# Mutations in a nanobody designed against a bacterial cupin domain

The surface covered by the starting nanobody ran across the target's β-strands and adjoining loops, with a hydrophobic patch beside a region rich in glutamate. The target was an (S)-ureidoglycine aminohydrolase cupin domain-containing protein from Alphaproteobacteria. All structures and outcomes were computed, and none was tested experimentally.

Target sequence: MSNQTITRIDQNVPVIESDISSEKLVSGNAATKLWNAFSDSTEQFHVGQWSSEPCKLNVSYSENELCVLVEGTATIENQDGESWTYSEGDAFIIPAGFIGTWESVTAVRKIYAAFELA

Starting nanobody: QVQLVESGGGLVQAGGSLRLSCAASGFTSSITRMNWFRRAPGKEREFVAAIVVKDGNTFYTDSVQGRFTISRDHAKNTVSLQMNSLRPEDTAVYYCAARSLSGLGISYYWGQGTRVTVSA

Predicted structure:
């Protein structure tokens, strides 16, 4: 029922590779890896790590997501052309309802925590 | 590649029942929930029901709670929505959806939809 152990957020879980559809790829290489270390029993709260090679992807968020960049540089752009660039050590929120692009300017790796209302 | 095909829609009188089915194939380990959504004429698509892949827990929007039941047939890899006590406001195109963790937001794979019309 409830998880009674502490979970390290690392890469010692089964990796999921390249689950990005070709329709979302704007440019570059959609070689991505996902290590989802924790999901709650309702599958609403998820925490893990994600990496990509340099690429630009269309994104649409139905959830709030905390991102902490641990490697590389990413630029996020909304539909109005407003952009934000973050690098290693930066933490930011992509809020539910966001539509735009994620560009991994370099290869990137992030820790994420994502929450979606049912 | 994830593929979802809905069936079971049709015309039914208010108070009646209908069972929708969704045949699913091409699942990956990133698929965590199966959902039903609906889009009524002139409205945005709304959540109806979900079933969690790992443990079978179910969730419903308030307006269908107690009337609709989502279920999963593990052997046939199908997801069903039993709709009882139907009302005219349940009239919509119903979509099966698979929810995936992608690392860049939560993603959905969508079926083509099946139309349900509830007459007064």
């Amino acid at each position: 029922m409830s998880n009674q152990t502490i979970t390290r957020i690392d890469q010692n879980v089964p990796v999921i590779e390249s689950d990005i559809s070709s329709e979302k790829l704007v440019s570059g290489n959609a070689a991505t890896k996902l290590w989802n270390a924790f999901s709650d029993s309702t599958e609403q709260f998820h925490v893990g790590q994600w990496s990509s090679e340099p690429c630009k992807l269309n994104v649409s968020y139905s959830e709030n997501e905390l991102c902490v960049l641990v490697e590389g540089t990413a630029t996020i752009e909304n539909q109005d052309g407003e952009s934000w660039t973050y690098s290693e050590g930066d933490a930011f929120i992509i809020p539910a309802g966001f539509i735009g692009t994620w560009e991994s300017v370099t290869a990137v790796r992030k820790i994420y925590a994502a929450f979606e209302l049912a | 590649q994830v593929q979802l095909v809905e069936s079971g829609g049709g015309l039914v009188q208010a108070g009646g029942s209908l069972r929708l089915s969704c045949a699913a194939s091409g699942f990956t380990s990133s698929i965590t929930r199966m959902n039903w959504f609906r889009r009524a004429p002139g409205k945005e698509r709304e959540f109806v029901a979900a079933i969690v892949v790992k443990d079978g827990n179910t969730f419903y929007t308030d307006s269908v709670q107690g009337r609709f039941t989502i279920s999963r047939d593990h052997a046939k890899n199908t997801v069903s929505l039993q709709m009882n006590s139907l009302r005219p406001e349940d009239t919509a195109v119903y979509y099966c959806a698979a929810r995936s963790l992608s690392g860049l937001g939560i993603s959905y794979y969508w079926g083509q939809g099946t139309r349900v019309t509830v007459s007064a």

Numbering is sequential along each chain, not by an antibody scheme. Most starting contacts came from CDR3, the binder's third complementarity-determining loop. Each candidate was made from, and compared with, the best design so far, called the incumbent.

1. The candidate with L to I at position 101, in CDR3, was predicted to perform on par with the incumbent. Leucine had rested against target N36 and H46, whereas isoleucine met L34 and H46. The exchange of neighbors apparently brought no net benefit, and leucine stayed.

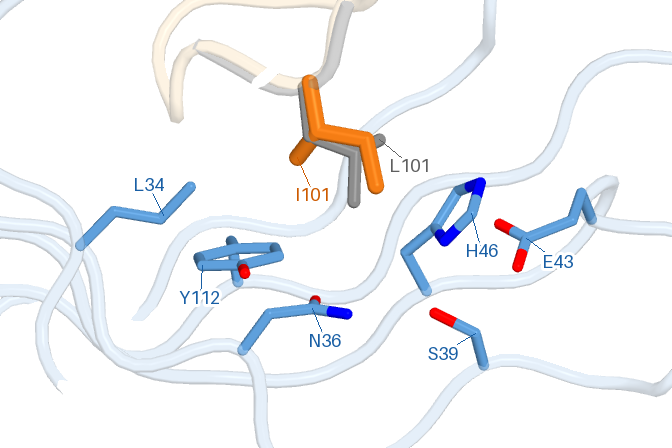
L to I at position 101, with the old side chain gray, the new one orange and target residues, including L34, N36 and H46, blue. Each close-up shows one of several predicted models, with close polar atoms joined by dashes; the text follows the consensus of the predictions, so the two can differ.

2. With S to R at position 30, in CDR1, the complex was expected to form about as readily. Serine had only grazed target I16. The longer arginine lay against target I16 and S18 and hydrogen-bonded to target S18 and T32. The cost of ordering a flexible side chain may have offset these contacts, and it was not kept.

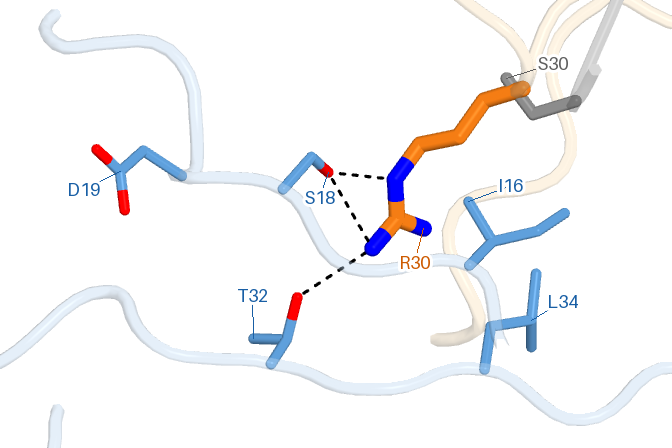
S to R at position 30, near target I16, S18 and T32.

3. Once S to L at position 30 was in the sequence, predicted affinity was essentially unchanged. Leucine turned the glancing contact with target I16 into hydrophobic packing, but this seemed to matter little. The starting design remained the incumbent.

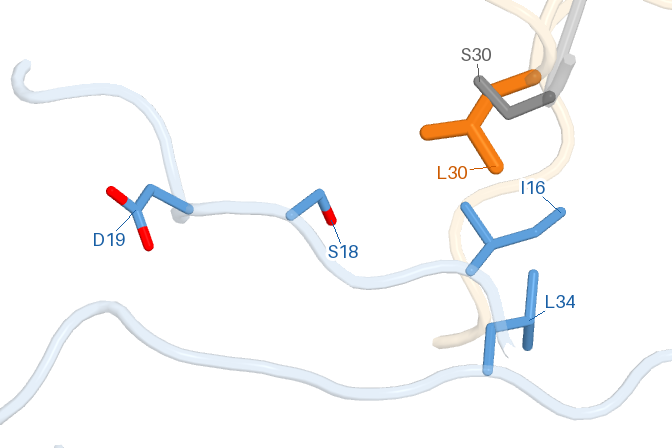
S to L at position 30, near target I16 and D19.

4. When R to L at position 99, in CDR3, was modeled, the complex was destabilized. Arginine had hydrogen-bonded to target H46 and the E43 backbone and formed a salt bridge with E116. The rejected candidate could not be placed reliably, but a leucine side chain can supply none of those polar interactions.

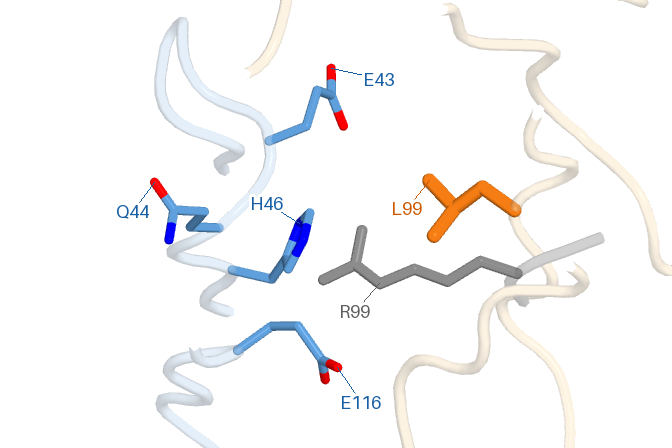
R to L at position 99, near target E43, H46 and E116.

5. Carrying L to W at position 104, in CDR3, the nanobody was predicted to bind much as before. Leucine had occupied the hydrophobic patch of target W50, L57, V59 and W102. Tryptophan kept the first two and reached target I20 and T32. Binder L101 gained target L34, but binder S102 lost its backbone hydrogen bond to W50. Gains and losses may have canceled, and leucine was retained.

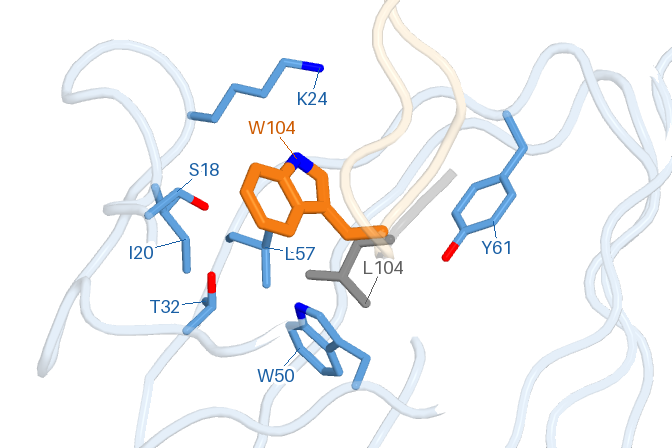
L to W at position 104, near target I20, T32, W50 and L57.

6. Together, V to R at position 52, L to W at position 104 and G to N at position 105 lowered predicted affinity. Binder V52, in CDR2, had contacted target E43, while G105, in CDR3, had skimmed target Y61, E63 and E65. No dependable arrangement emerged, and the set was dropped. Tryptophan alone had been tolerated, which implicated the other mutations or the combination.

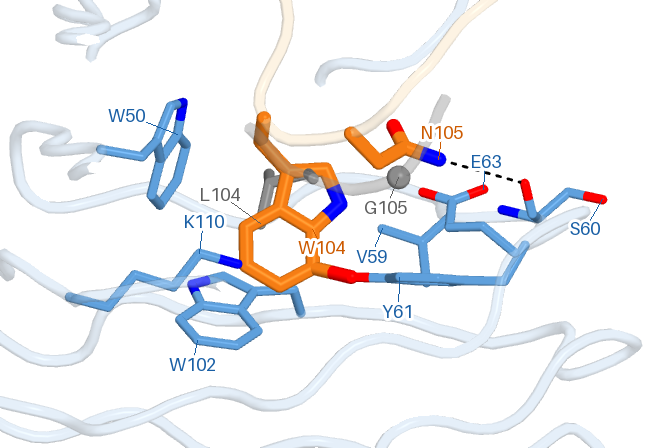
L to W at position 104 and G to N at position 105, near target W50, Y61 and E63.

7. The CDR3 candidate combining S to Y at position 102, G to A at position 105 and S to Q at position 107 was predicted to roughly match the incumbent. Alanine settled against target Y61, and glutamine, like serine, only brushed target K24. Backbone hydrogen bonds from binder positions 102 and 103 to target W50 and K110 disappeared, perhaps offsetting the new packing. None was adopted.

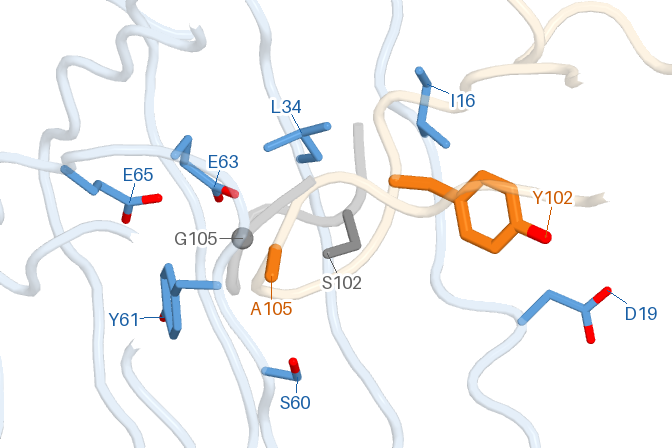
S to Y at position 102 and G to A at position 105, near target I16, L34 and Y61.

8. After S to T at position 102, the complex was expected to form more readily. Threonine preserved the backbone hydrogen bond to target W50, and binder T28 gained a hydrogen bond to target D19. The β-branched side chain may have steadied the loop, although its own contacts did not explain the gain. This candidate became the incumbent.

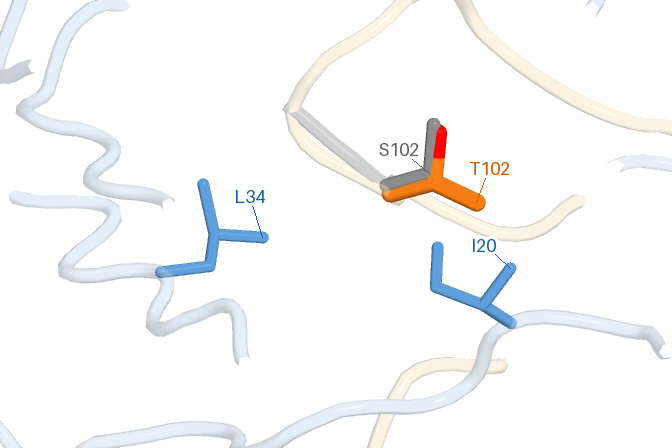
S to T at position 102, near target I20 and L34.

9. With V to T at position 52, R to Y at position 99 and T to S at position 102 in place, predicted affinity was lower. Binder T52 added contact with target T42. Tyrosine still bonded to target H46 but lacked arginine's links to E43 and E116, and binder T28 released target D19. The set also undid the preceding gain, so tyrosine could not be singled out. The incumbent stood.

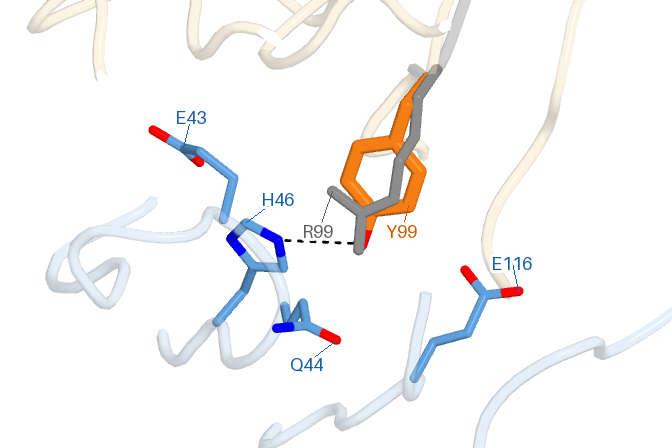
R to Y at position 99, near target E43, H46 and E116.

10. When I to L at position 106, in CDR3, was modeled, the complex was largely unaffected. Both isomers lay against target E63 and E116 and bonded to E63 through their own backbone, suggesting that branching mattered little here. Binder R99 gained a salt bridge with target E43, but isoleucine stayed.

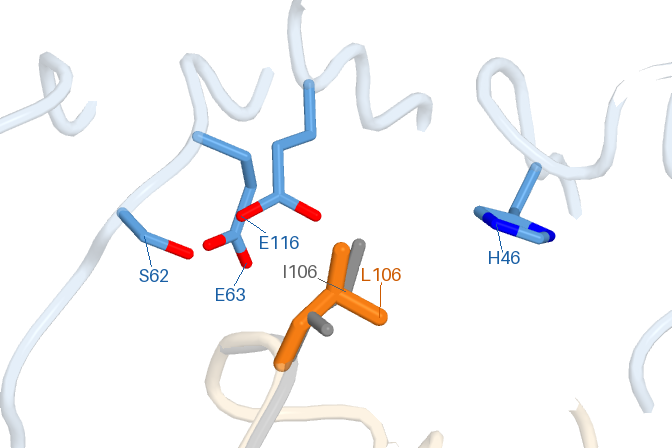
I to L at position 106, near target E63 and E116.

11. Given G to F at position 103, in CDR3, the nanobody was predicted to bind less readily. The glycine backbone had hydrogen-bonded to target K110. The candidate's placement was too uncertain to assign contacts, though a bulky ring might have hindered a loop shape that glycine allowed. Glycine was retained.

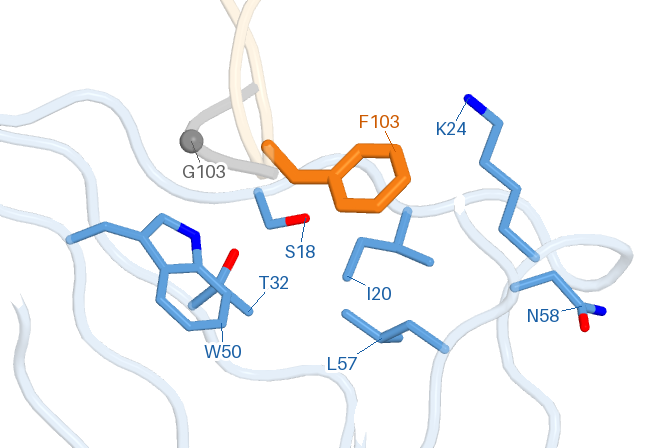
G to F at position 103, near target I20, W50 and L57.

12. The mutation L to V at position 104 raised predicted affinity. Valine touched the same target residues as leucine: W50, L57, V59 and W102. Elsewhere, binder S30 gained contact with target D19, and binder L101 lost target N36. The compact side chain may have fitted the patch with less strain, but the contacts gave no clear cause. It joined T102 in the new incumbent.

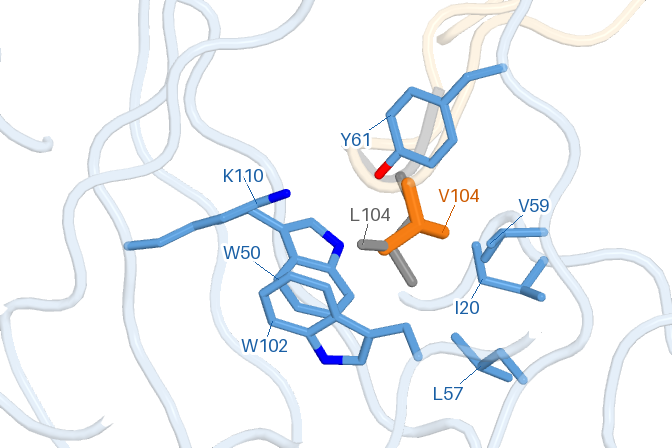
L to V at position 104, near target W50, L57, V59 and W102.

13. The candidate with Y to W at position 108, in CDR3, was predicted to perform worse than the incumbent. Tryptophan kept tyrosine's hydrogen bond to target E116, leaned against that residue and added a bond to target S62. Binder L101 regained target N36, while binder S30 lost its packing with target D19. The richer local contacts did not explain the decline, and the candidate was set aside.

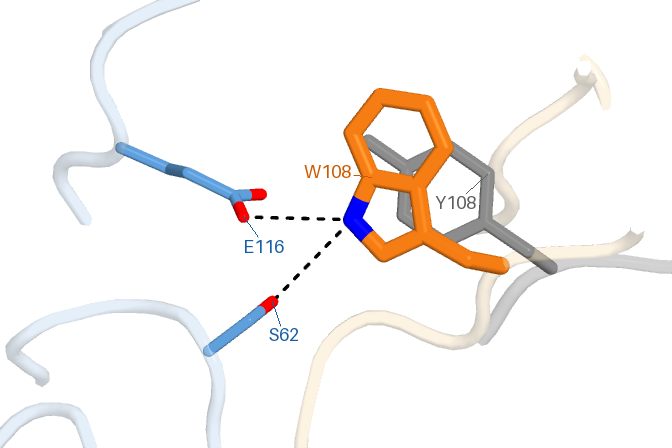
Y to W at position 108, near target S62 and E116.

14. With G to H at position 103, the complex was expected to form far less readily. Histidine kept the backbone bond to target K110 and pressed against target W50, but neighboring binder T102 lost its bond to W50. Alongside the phenylalanine result, this suggested that the loop accommodated a ring here poorly. Glycine again stayed.

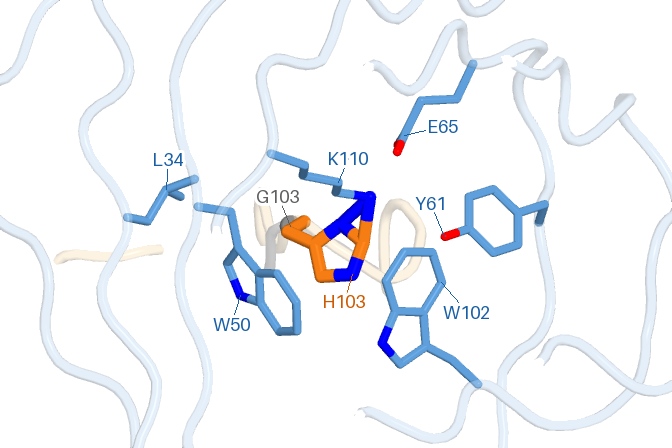
G to H at position 103, near target W50 and K110.

15. Once T to V at position 32, R to K at position 99 and Y to W at position 108 were in the sequence, predicted affinity was higher. In CDR1, valine rested on target E43, which threonine had scarcely reached. Lysine kept the bonds to target H46 and the E43 backbone without the E116 salt bridge, while tryptophan both bonded to and lay against E116. Binder R33 gained a bond to the target A118 backbone, and binder T28 and S30 released target D19. Since tryptophan alone had been unfavorable, its effect may have depended on its partners or been outweighed by them. All three entered the incumbent.

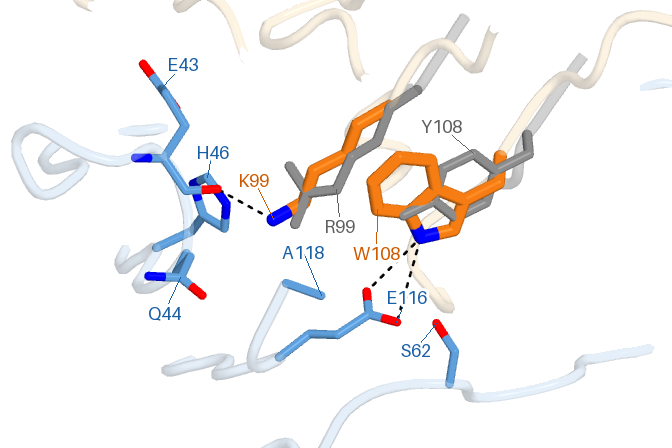
R to K at position 99 and Y to W at position 108, near target E43, H46 and E116.

16. When R to Y at position 33, in CDR1, was modeled, the complex was strongly destabilized. Tyrosine stayed against target E43 but lost arginine's hydrogen bonds to the backbones of target T42 and A118. The binder shifted, and its V32 and V52 lost their packing on target E43. Arginine, with its reach and multiple donors, probably anchored this region and was retained.

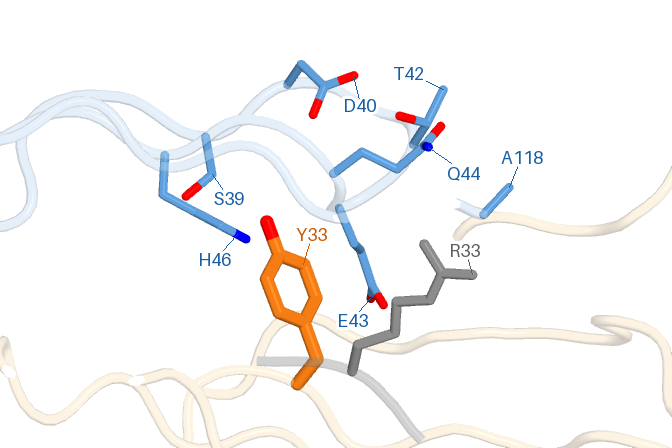
R to Y at position 33, near target T42, E43 and A118.

17. Carrying K to R at position 99, the nanobody was predicted to bind less readily. Arginine kept the bond to the target E43 backbone and restored the E116 salt bridge, but lacked the bond to H46. This reversal isolated a preference for lysine in this background, possibly because it engaged H46 better. Lysine stayed.

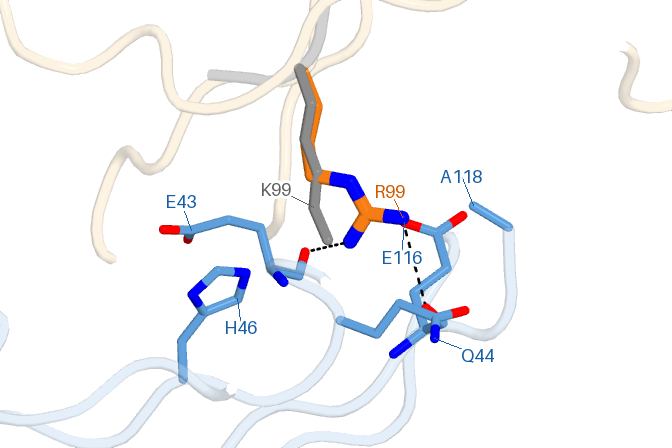
K to R at position 99, near target E43, H46 and E116.

18. The mutation K to L at position 99 sharply lowered predicted affinity. Leucine lost lysine's hydrogen bonds and hardly reached target E43, H46 or E116. Despite new binder contacts with target Q44 and A118, the backbone bonds from binder T102, G103 and I106 vanished, suggesting that lysine had helped seat CDR3. The candidate was rejected.

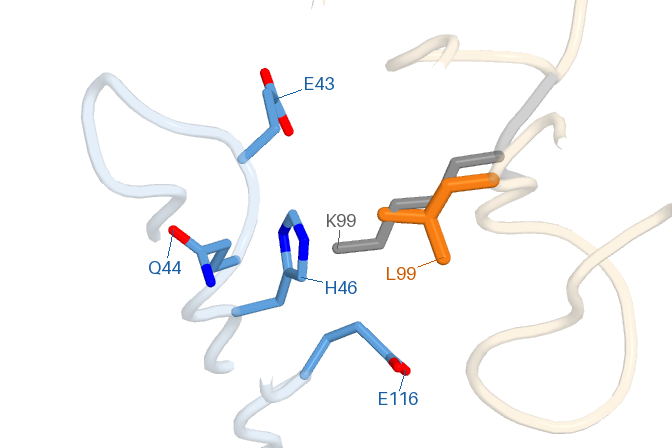
K to L at position 99, near target E43, H46 and E116.

The best design was candidate 15, which differed from the start by V32, K99, T102, V104 and W108. It was predicted to bind far better than the starting nanobody, with moderate confidence in the modeled interface.

Final nanobody: QVQLVESGGGLVQAGGSLRLSCAASGFTSSIVRMNWFRRAPGKEREFVAAIVVKDGNTFYTDSVQGRFTISRDHAKNTVSLQMNSLRPEDTAVYYCAAKSLTGVGISWYWGQGTRVTVSA

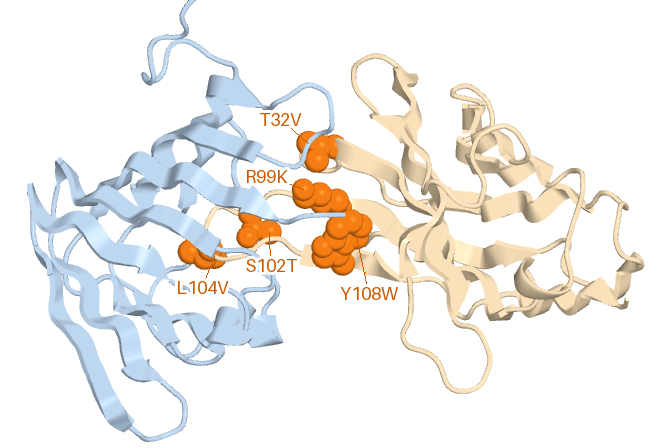
The whole final complex, with the target pale blue, the binder pale orange and side chains that differ from the start as orange spheres.

Against this target, the predictions favored long, positively charged hydrogen-bond donors near the loop around target E43. These were arginine at binder position 33, reaching the target T42 and A118 backbones, and, in the final background, lysine at 99, linking target E43 and H46. Binder V32, V52 and F59 supplied packing around that loop. Across the strands, the predictions favored threonine at binder position 102 and glycine at 103, whose backbones bonded to target W50 and K110, followed by a compact valine at 104 against target W50 and L57. Either isoleucine or leucine served at 106 beside target E63, whereas tryptophan at 108, against target E116, was supported only in combination.

The predictions argued against leucine at binder position 99, tyrosine at 33 and bulky rings at 103. Extra contacts from larger residues at 30 or 104 brought no computed advantage.